The target was a JAB domain-containing protein from Janthinobacterium. Its binding site lay across a set of β-strands and neighbouring loops, where hydrophobic side chains sat among charged and polar ones.

The target sequence was: MWQMPSQKIYVLFQASVLETFDVYRQNSRTATEAGGVLLGHVRGEHLEVIQATPPLAGDVRHRMQYERNDPAHQTIADLMWRQSDGETRYLGEWHTHPEDRPSPSRVDMNGWTHRALARQDGRATLAVIVGRVGLYVSLVDGAGETALFLECQSS

The starting binder, a helical miniprotein of 77 residues, was: SIEADYDRALRERGITDPREQARYVARQAKKVLDQLFEAYAAVDDSDLSPEEKRRRQAAIKREIYAYHRVKMDYAAR

The predicted pose of the binder on its target:
Amino acid sequence: MWQMPSQKIYVLFQASVLETFDVYRQNSRTATEAGGVLLGHVRGEHLEVIQATPPLAGDVRHRMQYERNDPAHQTIADLMWRQSDGETRYLGEWHTHPEDRPSPSRVDMNGWTHRALARQDGRATLAVIVGRVGLYVSLVDGAGETALFLECQSS
Amino acid sequence: SIEADYDRALRERGITDPREQARYVARQAKKVLDQLFEAYAAVDDSDLSPEEKRRRQAAIKREIYAYHRVKMDYAAR
Repeated sequence: MWQMPSQKIYVLFQASVLETFDVYRQNSRTATEAGGVLLGHVRGEHLEVIQATPPLAGDVRHRMQYERNDPAHQTIADLMWRQSDGETRYLGEWHTHPEDRPSPSRVDMNGWTHRALARQDGRATLAVIVGRVGLYVSLVDGAGETALFLECQSS
Repeated sequence: SIEADYDRALRERGITDPREQARYVARQAKKVLDQLFEAYAAVDDSDLSPEEKRRRQAAIKREIYAYHRVKMDYAAR
């Protein structure tokens, strides 16, 4: 469970999402960056992430670069939205960094802002960076305004 | 159990098609899951001790996982 302290908004990652992050975490010197989209539910003001798409063959993957280019990420999101009658939807995106406690680059921030601006629903985009030790968790809007989430104390 | 209650509700309503069963369960679980997230957040505003807040939020989080699992189990049938 992750909290935006200023507004007490919560994000929960379901176990399968955390497992996907662990599969692609850059724990070796040769590991390439991975990423995908985040799908799930809007729970009032809160977010429940239930699925992370894996990196796909059309994506660009290097040690320090990930570009989500495969159109199947969007196809998966559309399918989940239709099959759930609109309950399961696009929430945002994730990618990995080869560092313990990640922070976004200027390229990351520019990409997130651009994609948030393009959203037809006008919602802020959930943006996650998976480091070797921890996660960077934020919401980014089309103006580039960023709200950071902090990990809640483990139960 | 959550599953036993939903199995009973489905039987009483004559819902036998697996896709219809999954849709029914998903609609019912959505109501509870929305309330559980709200309840989790509301603990922050309570007069409970920090230890009691953590204990209650952990229990609510376990319930969120349980309802999600039941929902996914019916979807996989």

The binder's second helix ran from target M1 and Y10 past L12 to R43, while its third helix covered target L12, Q14 and I50. All structures were computed, and every verdict on binding was a prediction from a modelled interface, not a measurement. Each design made one swap in the best binder so far, called the template, and was compared with it.

The first swap, R54N, shortened a third-helix arginine that rested against target Q153. Predicted affinity for the target worsened. The variant could not be placed reliably, so its contacts were unknown, but asparagine may have lacked the reach or the helix-forming tendency of arginine.

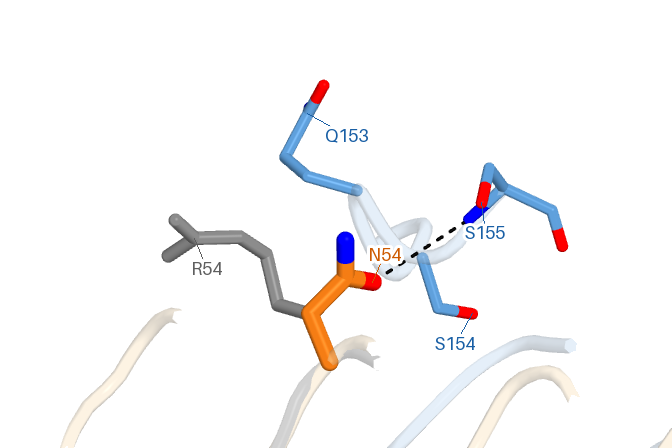
R54N is shown with the old side chain in gray, the new one in orange, and target Q153, S154 and S155 in blue. Here and below, any dashes link polar atoms that lie close in one sampled model; only those that persist from model to model count as bonds in the text.

H68L put leucine in place of a third-helix histidine lying against target Q14 and I50. It left the binder's predicted hold far looser than the template's, and no dependable binding arrangement emerged. Leucine could in principle suit I50, but it offered neither a flat ring nor a polar partner for Q14.

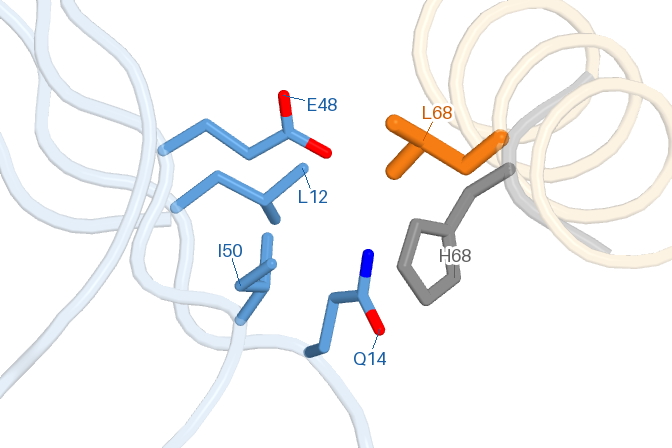
H68L is shown with target L12, Q14, E48 and I50.

A26F added an aromatic ring to the second helix, where the alanine had made no lasting contact with the target. The modelled grip tightened, and this design became the template. F26 made no lasting contact either, and binder R54 eased away from target Q153, so the contacts did not explain the gain.

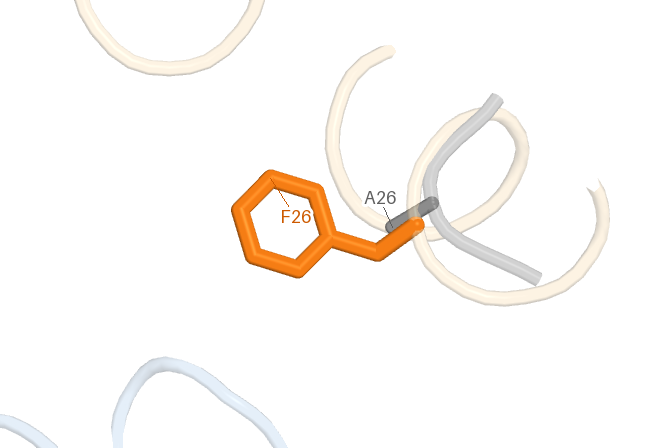
A26F is shown with no target residue near enough to be drawn.

Y65A removed a third-helix ring that lay over target L12 and Q14. Against the template, predicted binding was judged far worse. A65 had no steady partner, and binder K61 also lost its contact with L12. A methyl group was probably too short to engage this part of the site.

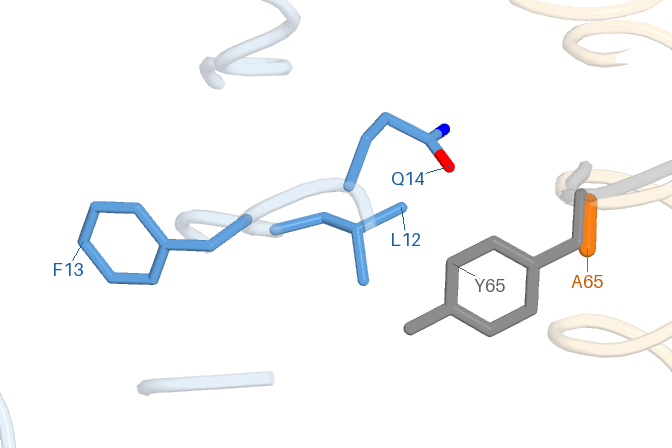
Y65A is shown with target L12, F13 and Q14.

R54H returned to the binder arginine that now only grazed target Q153 and S155. Computed affinity fell sharply. The histidine settled against target S154 and S155, while binder K61 parted from target L12. As with asparagine, losing a long, charged, helix-favouring residue may have mattered more than any contact with the target's tail.

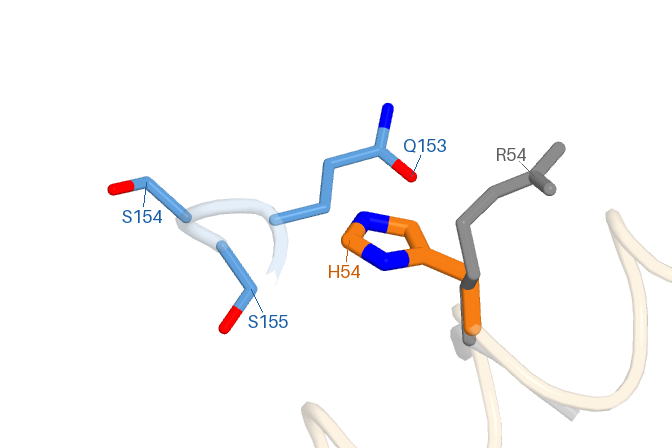
R54H is shown with target Q153, S154 and S155.

Q57L replaced a third-helix glutamine that brushed target Y10. The swap loosened the predicted hold. Leucine found no consistent partner, and the neighbouring contacts shifted: binder D44 leaned on Y10, and binder I64 met target L12 as K61 left it. The design may have traded a well-solvated amide for a hydrophobic group with nowhere to bury itself.

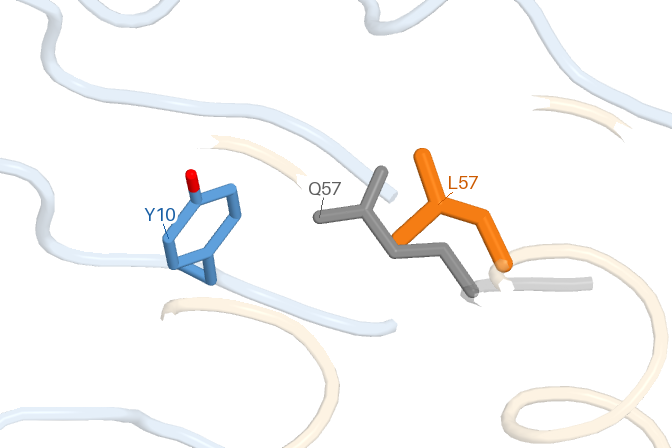
Q57L is shown with target Y10.

K61M removed the charge from the third-helix lysine that lay against target L12. The modelled grip loosened greatly, and the binder's position became uncertain. Methionine would ordinarily suit a leucine neighbour, so the result suggested a role for the lysine's charge that its contact alone did not reveal.

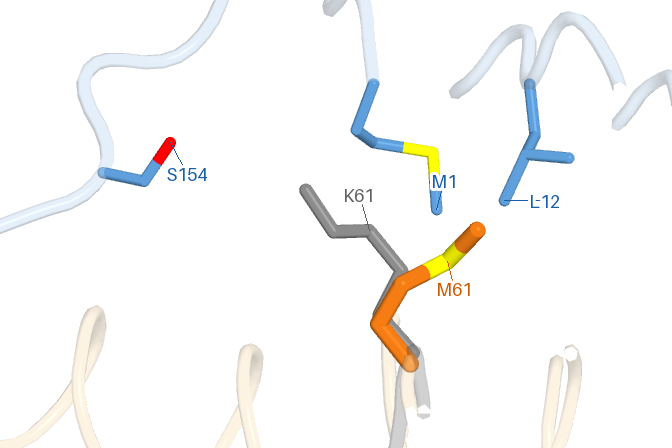
K61M is overlaid on the earlier design's pose, with target M1, L12 and S154.

H68Q offered a polar alternative to the binder histidine beside target Q14 and I50. Its computed binding was judged far worse than the template's, with no trustworthy placement on the target. Since neither leucine nor glutamine could stand in, the site probably favoured the particular shape and polarity of the imidazole ring.

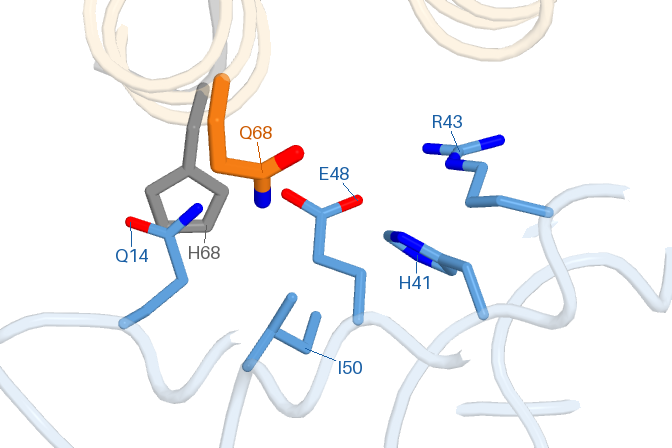
H68Q is shown with target Q14, H41, R43, E48 and I50.

D34Q neutralised the second-helix aspartate that formed a salt bridge with target R43. Predicted affinity worsened greatly, and the complex was left poorly defined. An amide can accept a hydrogen bond from arginine but cannot balance its charge. That balance was likely important because binder K30 and K71 both placed further positive charge near R43.

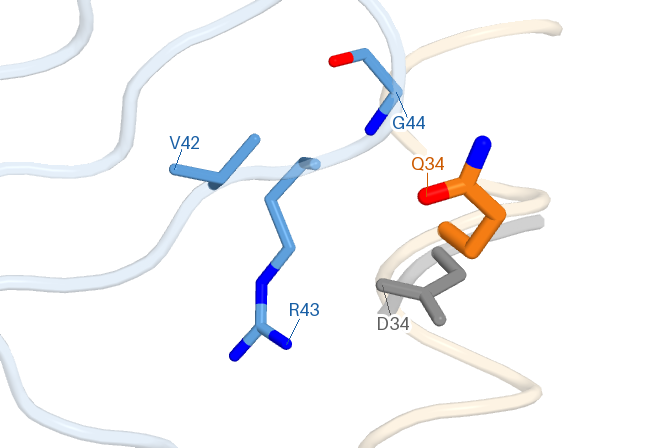
D34Q is shown with target V42, R43 and G44.

F37H altered the second-helix phenylalanine nestled among target L12, R43, H46 and E48. It left the expected hold far looser, and no convincing pose was found. Histidine kept a flat ring, but a smaller and more polar one, which presumably made a poorer cover for L12 and the nonpolar stems of R43 and E48.

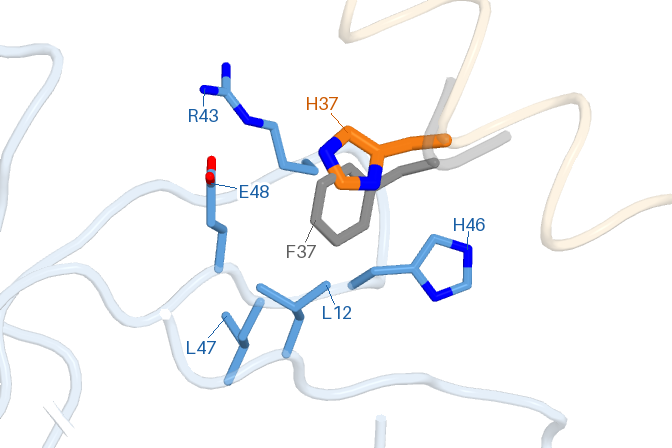
F37H is overlaid on the earlier design's pose, with target L12, R43, H46 and E48.

F37I placed an aliphatic side chain at the same binder position, between target L12 and R43. The predicted grip slackened severely, again without a reliable model of the complex. Hydrophobicity alone appeared insufficient, perhaps because branched isoleucine could not reproduce the reach and broad face of a phenyl ring.

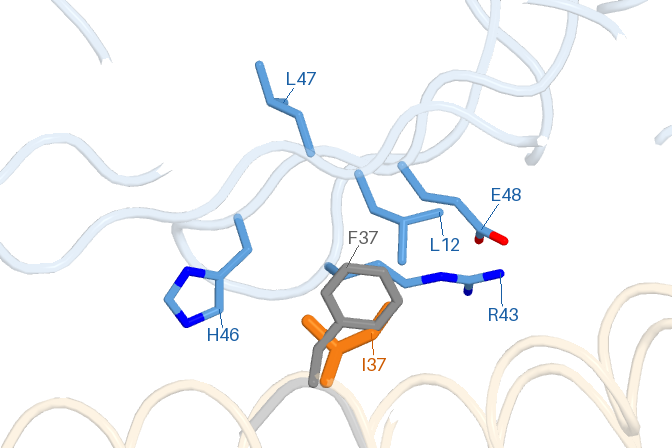
F37I is overlaid on the earlier design's pose, with target L12, R43, H46 and E48.

Y40W enlarged the second-helix aromatic residue that rested on target M1 and Y10. Compared with the template, its modelled binding was judged worse. Tryptophan kept both partners and also reached target C152 and S154. Binder Q57 gained a hydrogen bond to S154 and D44 pressed against Y10, while K61 lost target L12. The added contacts brought no benefit, possibly because the bulkier ring disturbed the fit elsewhere.

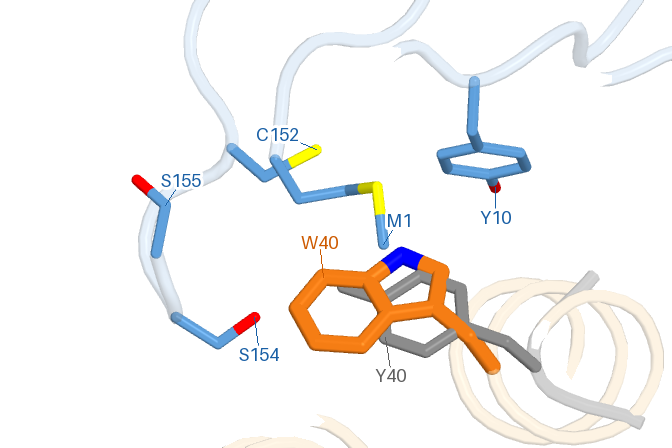
Y40W is shown with target M1, Y10, C152 and S154.

L33M exchanged the second-helix leucine lying along target R43 for a more flexible hydrophobic residue. Predicted affinity was roughly maintained, and the template was kept. Methionine still touched R43. Binder R27 gained a salt bridge to target D85, whereas K61 left target L12 and K71 lost its hydrogen bond to target H41, changes that may have offset one another.

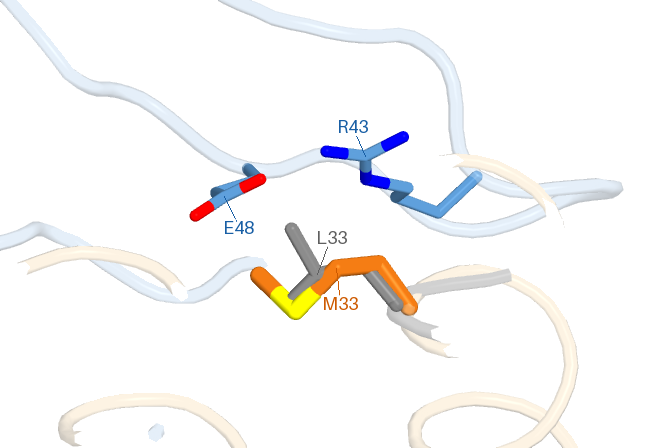
L33M is shown with target R43 and E48.

F37T put a small polar residue where the binder's phenyl ring met target L12, R43, H46 and E48. The computed hold became far looser, and the variant had no well-defined position. Together with the histidine and isoleucine designs, this pointed to a need for a side chain that was at once large, flat and nonpolar.

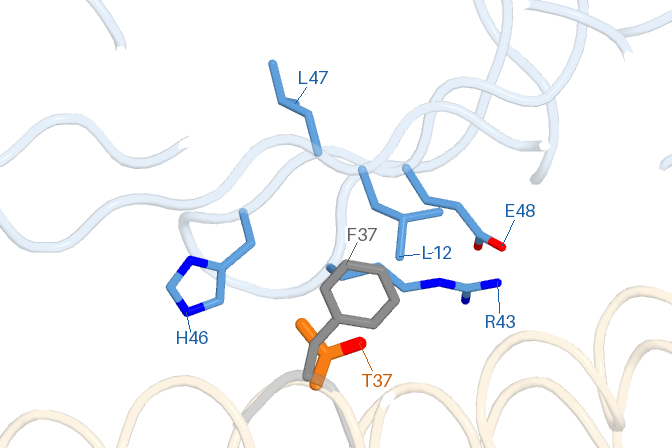
F37T is overlaid on the earlier design's pose, with target L12, R43, H46 and E48.

D44R reversed the charge of a second-helix aspartate that touched target K8 and hydrogen-bonded to target Y10. The modelled grip weakened greatly, and no credible docking remained. Arginine would probably have been repelled by K8, and its side chain could not accept a hydrogen bond from the tyrosine hydroxyl.

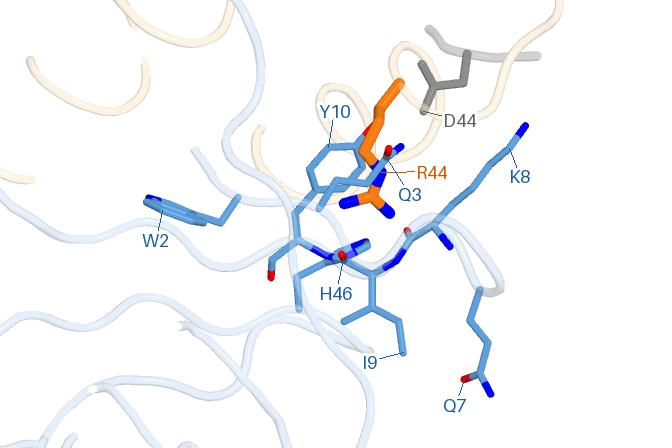
D44R is overlaid on the earlier design's pose, with target residues including Q3, K8 and Y10.

L33S replaced the binder leucine beside target R43 with a small hydroxyl-bearing residue. Its predicted binding was judged far better, and the design, which retained A26F, became the template. Serine still touched R43 and no other contact changed, so the contacts offered no direct explanation. Given that methionine had behaved like leucine, a smaller, more polar neighbour may have left R43 better hydrated or freer to pair with binder D34.

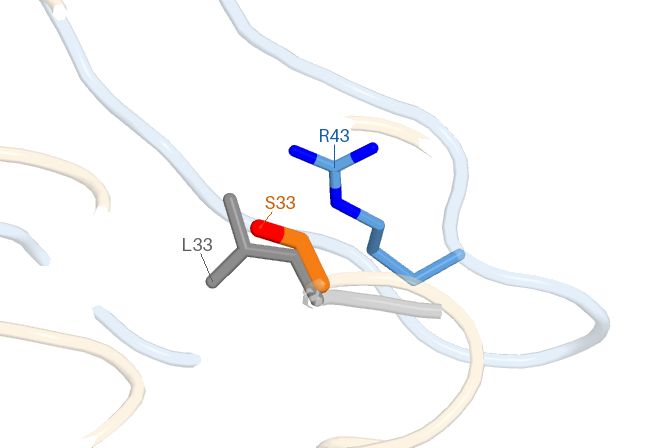
L33S is shown with target R43.

Y65N substituted a short amide for the binder tyrosine over target L12 and Q14. Predicted affinity improved, and the swap joined A26F+L33S in the template. N65 formed a hydrogen bond with Q14. Farther away, binder R23 came against target Q83 and D85, and F26 now met target H41. The contrast with alanine suggested that the ring was dispensable provided its replacement still engaged Q14.

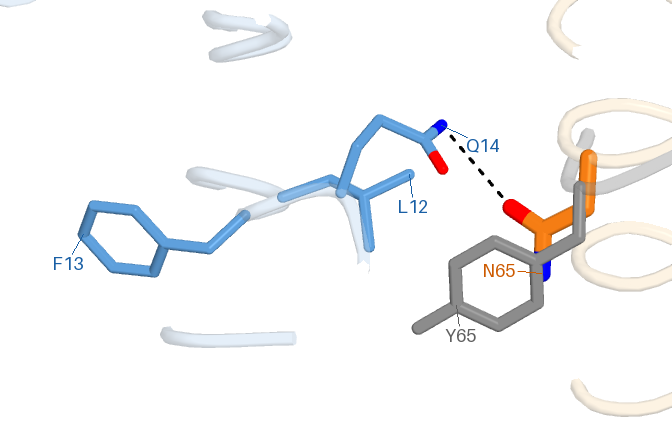
Y65N is shown with target L12, F13 and Q14.

A75G removed a methyl group near the end of the third helix, where it only skimmed target Q83. It left the predicted hold far looser than the template's. Glycine made no persistent contact, and binder R23, F26 and M72 lost their respective contacts with target Q83, H41 and I50. Glycine may have frayed the helix and so unsettled this whole end of the interface.

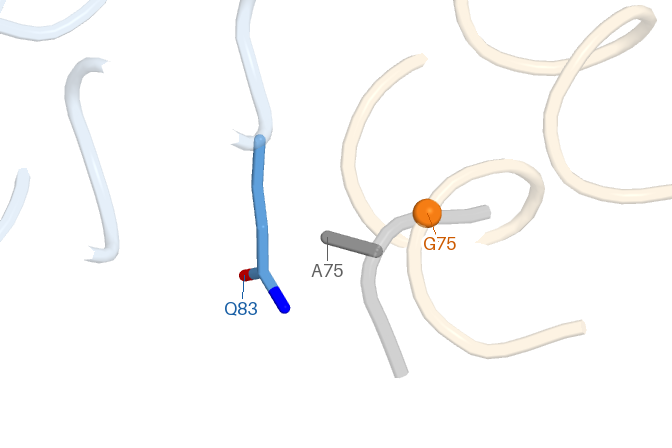
A75G is shown with target Q83.

The best design overall was A26F+L33S+Y65N, which was predicted to bind far better than the starting binder and had a confidently modelled interface.

Its sequence was: SIEADYDRALRERGITDPREQARYVFRQAKKVSDQLFEAYAAVDDSDLSPEEKRRRQAAIKREINAYHRVKMDYAAR

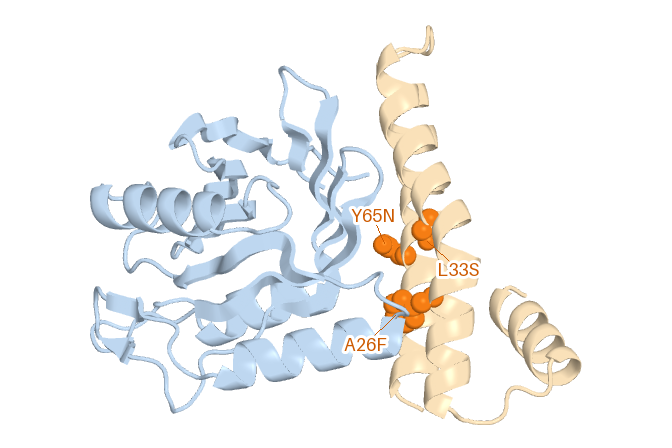
The final complex is shown with the target in pale blue, the binder in pale orange, and the side chains of A26F+L33S+Y65N as orange spheres.

Taken together, the predictions favoured a binder anchored by a phenyl ring at position 37, seated among target L12, R43, H46 and E48. Acidic residues flanked this anchor, with binder D34 pairing with target R43 and D44 hydrogen-bonding to target Q3 and Y10. Tyrosine was preferred to tryptophan at binder position 40, over target M1 and Y10, and a small polar residue was preferred at position 33, beside R43. Phenylalanine was favoured at position 26 and ultimately lay against target H41 and S84, while binder R23 and R27 engaged the region around target D85.

On the third helix, the predictions favoured histidine at position 68 against target Q14 and I50, an asparagine at 65 able to hydrogen-bond to Q14, and retention of R54, Q57, K61 and A75, although these had little direct contact in the final complex. They argued against shrinking the central ring, neutralising D34 or reversing the charge of D44, putting hydrophobic residues in place of the polar ones at 57, 61 and 68, and introducing glycine near the end of the helix.